Q: The target is RNA 2',3'-cyclic phosphodiesterase: MMRLFVAIKIPEDIRDELVAVEGKLAGIYRARWVKRDNIHLTLKFLGEVEEKRLGDTAKIVSEISKDNPGFDLNLENIGGFPNLKRPRVLWVGVQRGEKNTVCLMEQLEKNFARLGIKPEKREKNPHITLGRVKGPTRSSDKKGRDGVNKLTYKSRVFRADAISLIKSELTPRGAIHTVLERYALQQ

The starting minibinder is: QELTELEEQFRDALFDYYEENNISDPKEFDRVREEIAEIDPRWSEIPDSVYSEFVKEILEELNQ

A model of the two together, with the target as the first chain:
Amino acid sequence: MMRLFVAIKIPEDIRDELVAVEGKLAGIYRARWVKRDNIHLTLKFLGEVEEKRLGDTAKIVSEISKDNPGFDLNLENIGGFPNLKRPRVLWVGVQRGEKNTVCLMEQLEKNFARLGIKPEKREKNPHITLGRVKGPTRSSDKKGRDGVNKLTYKSRVFRADAISLIKSELTPRGAIHTVLERYALQQ
Amino acid sequence: QELTELEEQFRDALFDYYEENNISDPKEFDRVREEIAEIDPRWSEIPDSVYSEFVKEILEELNQ
């Protein structure tokens, strides 16, 4: 069994910017911050996949990559689930390329449902998780809420030119992500 | 209530497990408990009541 997901990898300079955003948010929230190497735009969690089914899994991702053009995207806006006052998750959104990203997410969900991989019930909302808030926030602290409203982020436009099949291994010190294969999108 | 470092590590791994396996049903409770315990044997000592509370919180966050 391997735990797998499909994602768009983020350019190194943009990942550095996102780590800097985490640093600013760490002045406001106490959180488990996503490590630089684990920053991805996740398209579909596949769950536990038997090794004998890796070929069928890879084939689906490859076919989707061949049928979808590369596209421009940028990251923009800092948010929180359920909200920025008492967030449990801190994230950055996708602005340009949001529809293309949702289209890939929908195709992955449909095709993997044929392999019995459970579809996600929630509306597709492309985002990159920056951190998960630990323990009680300073949600009653007005300084924290006022500070986060002043934070902004907007990346340069960059190219989504591939989707990647990634293995996740959980350790006591966090997840280790290993790229198994990269699939080029249409040019 | 402040969590111990061990409890925080456990909750973090548990969250990743539920998210990455796209689990939305608490019926997976016993199976996930067994699989997570293989990652770090010290997590087997965390009380079921604490585990159950973490699962409730995690599912609320994932289902928002």

A: Every structure and binding effect here is computed rather than measured.

Q: Binder loop residue N22 hydrogen-bonds to the target's K118 backbone, and D40, in another loop, rests on target P172. Does N22Q→Q + D40→L gain affinity?

A: No, predicted affinity falls sharply. No reliable pose emerges, so contacts cannot explain why.

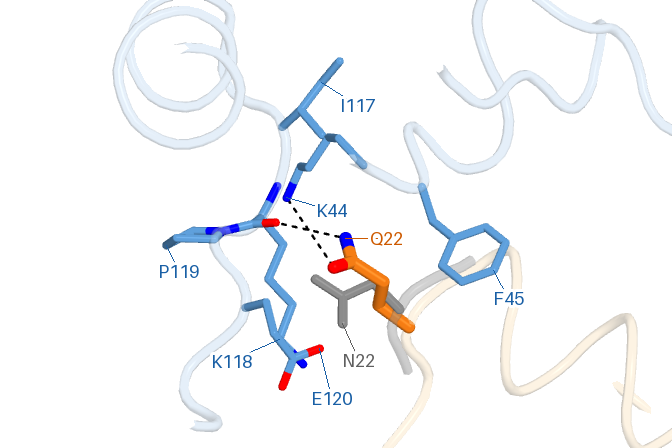
N22→Q near target F45 and K118, with the old side chain gray, the new orange and target residues blue. Each close-up shows one of several predicted models, with close polar atoms joined by dashes; the description keeps to bonds found in a majority of the models.

Q: Binder E19 (helix 1) touches target F45 and salt-bridges R132, E61 (helix 4) pairs with target R88, and terminal Q64 touches target P82. Does E19→D + E61→Q + Q64→G leave affinity intact?

A: No, modelled affinity drops steeply, leaving the pose uncertain. Shortening one acid and neutralizing another may break both bridges.

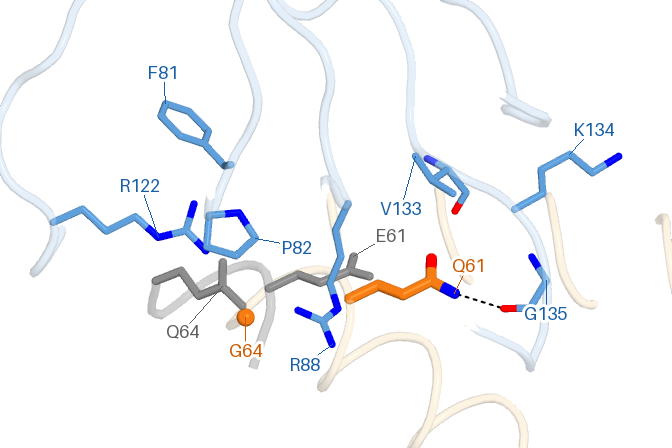
E61→Q + Q64→G near target P82 and R88.

Q: Binder A13 (helix 1) grazes target L170, and loop residue S24 hydrogen-bonds to target K118. Should A13→V + S24→Y be avoided?

A: No, it boosts predicted binding and becomes the working design. V13 nestles against target L170 and P172, and Y24 against target E120. Binder N22 gains contact with target F45, though E20 loses its bridge to target R3. The larger side chains probably cover more surface.

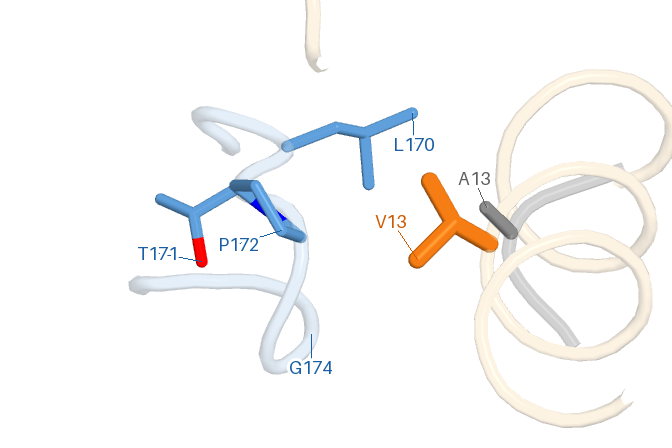
A13→V near target L170 and P172.

Q: Binder N22 now touches target F45 and hydrogen-bonds to its backbone, while D40 still meets target P172. Where does N22→Q + D40→L stand against this working design?

A: Far behind in predicted binding, again without a dependable pose.

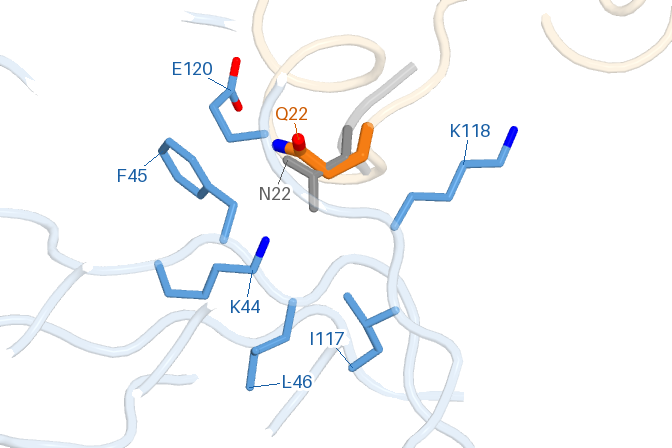
N22→Q near target K44 and F45.

Q: Binder W43 (helix 3) lies against target P172, and N22 against target F45. Does N22→Q + W43→Y gain affinity?

A: No, computed affinity is about unchanged, so the working design stays. Q22 adds a hydrogen bond to target K44, while the smaller Y43 only brushes target P172. Binder Q9 reaches that proline, and E20 regains its bridge. Gains and losses may cancel.

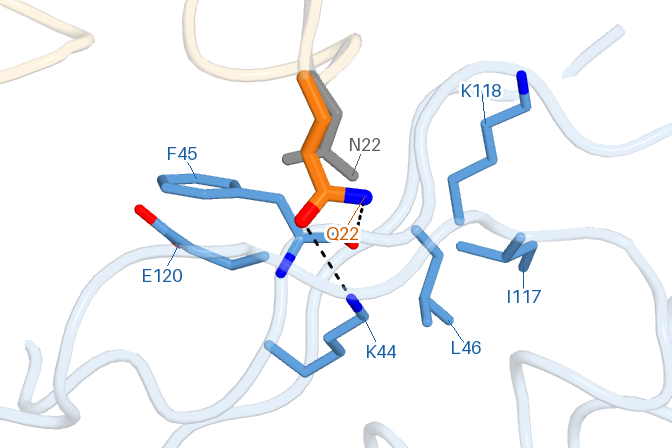
N22→Q near target K44, F45 and L46.

Q: Binder R11 (helix 1) skims target K134, and N22 meets target F45. Does R11→Y + N22→Q preserve affinity?

A: No, predicted affinity drops. Q22 adds hydrogen bonds to target K44 and the K118 backbone, but Y11 finds no lasting partner. Binder D12 loses its bridge to target K134, and V13 its contact with target P172, which may outweigh the gains.

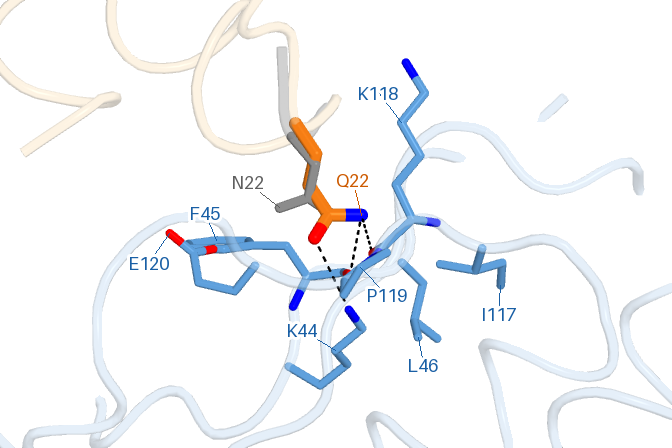
N22→Q near target K44, F45 and K118.

Q: Binder F15 (helix 1), N22 and D40 touch target R132, F45 and P172, respectively. Should F15→Y + N22→Q + D40→L be avoided?

A: Yes, modelled binding drops. Y15 and Q22 hydrogen-bond to target R132 and E120, and L40 touches target P172. However, binder W43 loses its packing against that proline, as does V13 against target L170. New hydrogen bonds apparently fail to repay lost nonpolar contact.

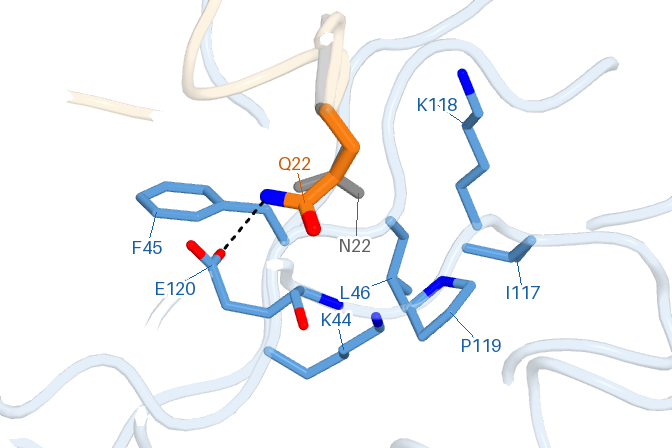
N22→Q near target F45 and E120.

Q: Binder E20 (helix 1) touches target R3 and F45 and hydrogen-bonds to S168 and G47. In helix 4, E60 has no regular partner, and E61 grazes target R88, V89 and R132. Where does E20→K + E60→Y + E61→T stand?

A: Far behind the working design in the predictions, with no trustworthy pose. Lysine beside target R3 plausibly brings charge repulsion.

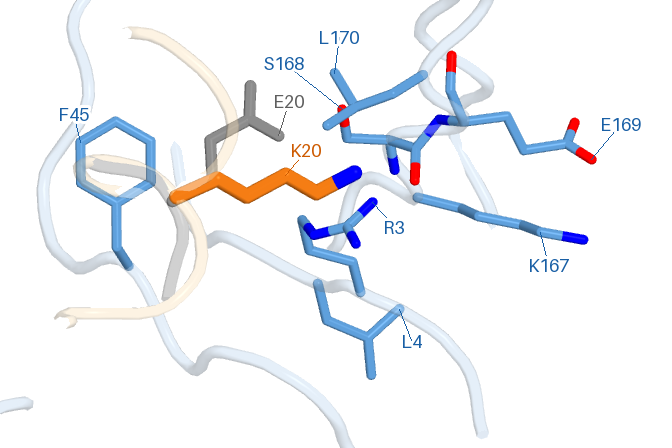
E20→K, overlaid on the earlier design's pose, near target R3, F45 and S168.

Q: Binder D12 (helix 1) salt-bridges target R32 and K134, and E61 lies near target R88 and R132. Does D12→Q + E61→K gain affinity?

A: No, predicted affinity plunges, and the mutant cannot be placed reliably. Removing two acids and adding a positive charge probably suits this basic surface poorly.

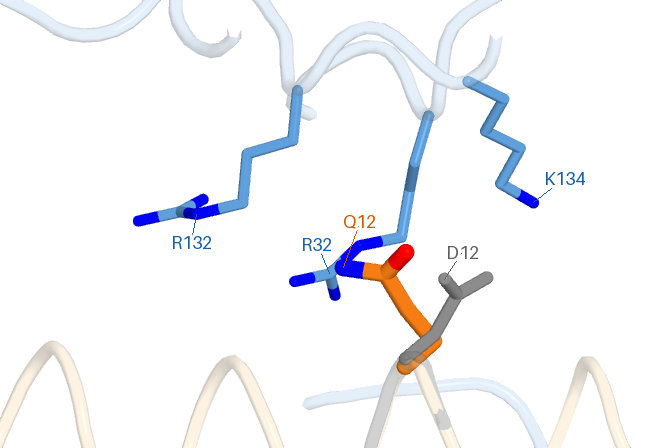
D12→Q, overlaid on the earlier design's pose, near target R32 and K134.

Q: Binder N22 meets target F45, while A37 (helix 2) and S44 (helix 3) make no consistent target contact. Does N22→Q + A37→V + S44→A leave affinity intact?

A: Computed affinity actually increases, making this the working design. Q22 stays against target F45 and hydrogen-bonds to the K118 backbone. V37 and A44 remain off the interface. They might stabilize the fold, but no replacement can be credited alone.

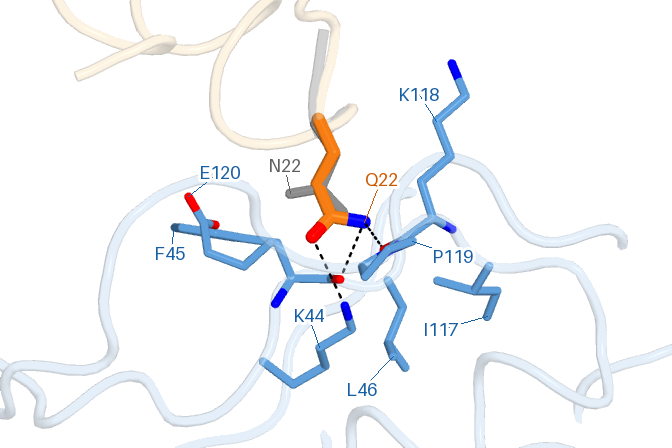
N22→Q near target F45 and K118.

Q: Binder E8 (helix 1) salt-bridges target R30 and K134, while I36 (helix 2) has no persistent target partner. Should E8→D + I36→M be avoided?

A: No, it boosts predicted binding, and both replacements join the working design. The shorter D8 presses against target K134 and keeps only that bridge, while M36 stays off the interface. These contacts do not clearly explain the gain.

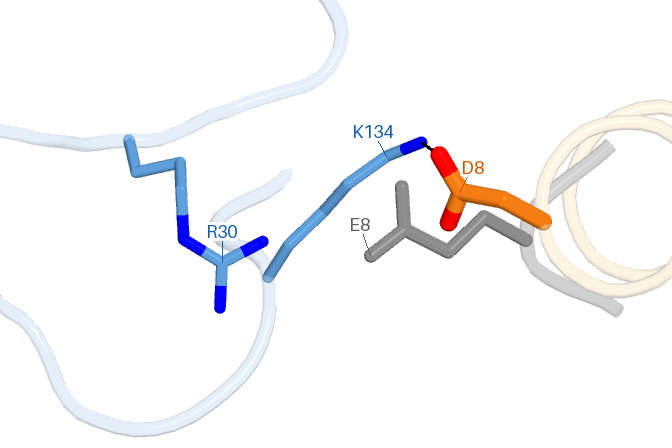
E8→D near target R30 and K134.

Q: With binder D8 on target K134 and R11 lacking a stable partner, where does D8→E + R11→Y stand?

A: Far behind the working design in modelled binding. E8 bridges to target R30, and Y11 lies against target G135 and P136. Binder D12 loses its bridge to target K134, and Q22 its hydrogen bonds to target K44 and F45. Both Y11 mutants lose that D12 bridge, suggesting tyrosine disturbs it.

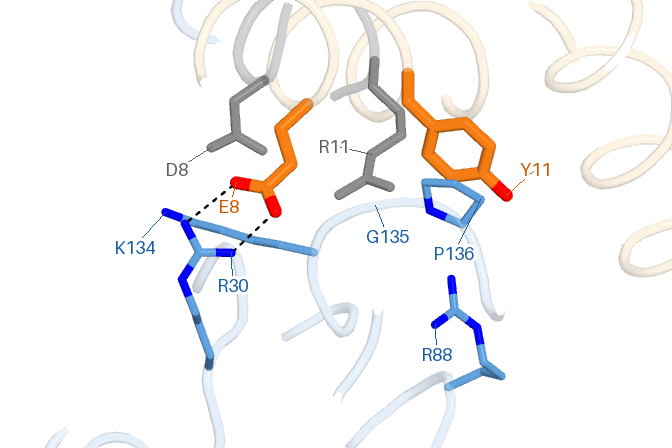
D8→E + R11→Y near target R30, K134 and P136.

Q: In binder helix 1, F15 leans on target R132, and N21 hydrogen-bonds to the target's E48 backbone. Does F15→L + N21→R gain affinity?

A: No, predicted affinity is much lower, with the pose unresolved. Leucine may cover the arginine less well than a flat ring, and target R3 may repel the new R21.

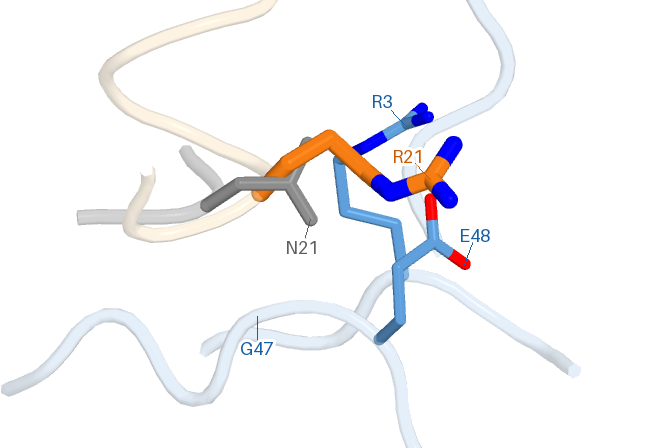
N21→R, overlaid on the earlier design's pose, near target R3 and E48.

Q: Binder D16 (helix 1) bridges to target R32 and touches L170. In helix 4, E61 now bridges to target R132, and L62 brushes target R122. Does D16→Y + E61→F + L62→F preserve affinity?

A: No, computed affinity falls heavily, and no convincing pose appears. Aromatic rings cannot form those salt bridges and may crowd the interface.

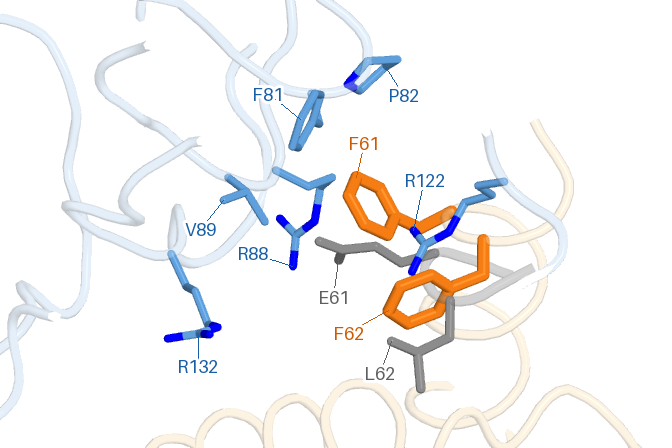
E61→F + L62→F near target R88, R122 and R132.

Q: Binder F15 touches target R132, Q22 hydrogen-bonds to target K44 and F45, and W43 meets target P172. Should F15→D + Q22→W + W43→V be avoided?

A: Yes, predicted binding drops greatly, with no settled pose. Losing two aromatic contacts and glutamine's hydrogen bonds could explain it.

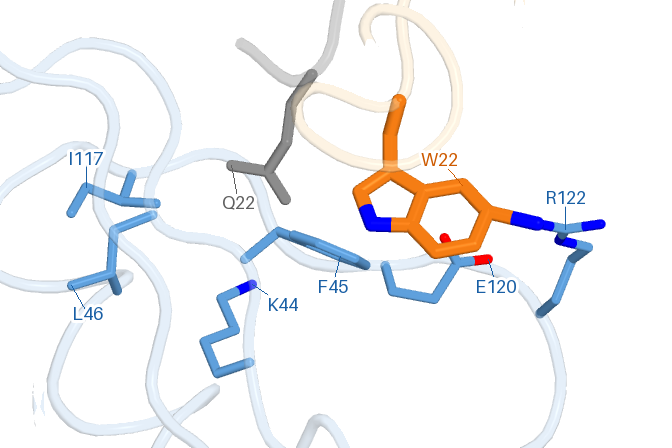
Q22→W near target K44 and F45.

Q: Which design is best overall?

A: The one carrying E8→D + A13→V + N22→Q + S24→Y + I36→M + A37→V + S44→A, predicted to bind far better than the start: QELTELEDQFRDVLFDYYEENQIYDPKEFDRVREEMVEIDPRWAEIPDSVYSEFVKEILEELNQ

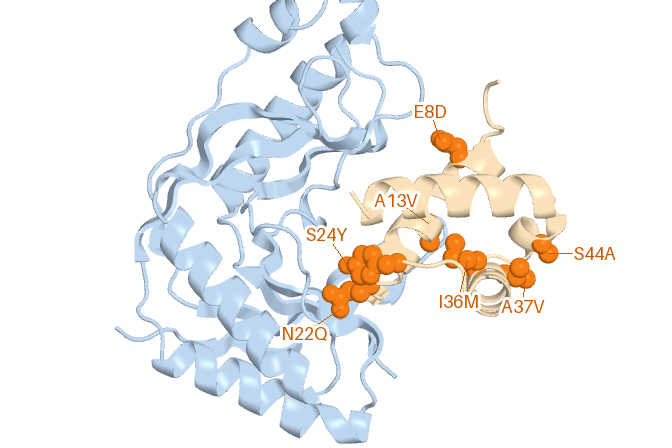
The final complex, with the target pale blue, the binder pale orange and changed side chains as orange spheres.

Q: What does this target want from a binder?

A: The predictions favor an acidic helix 1 facing the target's basic residues: D8 and D12 at target K134, D12 and D16 at target R32, E19 at target R132, and E20 at target R3. E61 adds another bridge from helix 4.

They also favor nonpolar cover from binder V13, Y17, I39 and W43 over the target's L170–P172 patch, and F15's ring against target R132. In the binder loop, Q22 supplies hydrogen bonds to target K44 and the F45 backbone, and Y24 to target E120.

They disfavor mutants that strip or reverse interface charges, remove the ring at 15, or carry Y11 or L40, although each warning rests on combined replacements.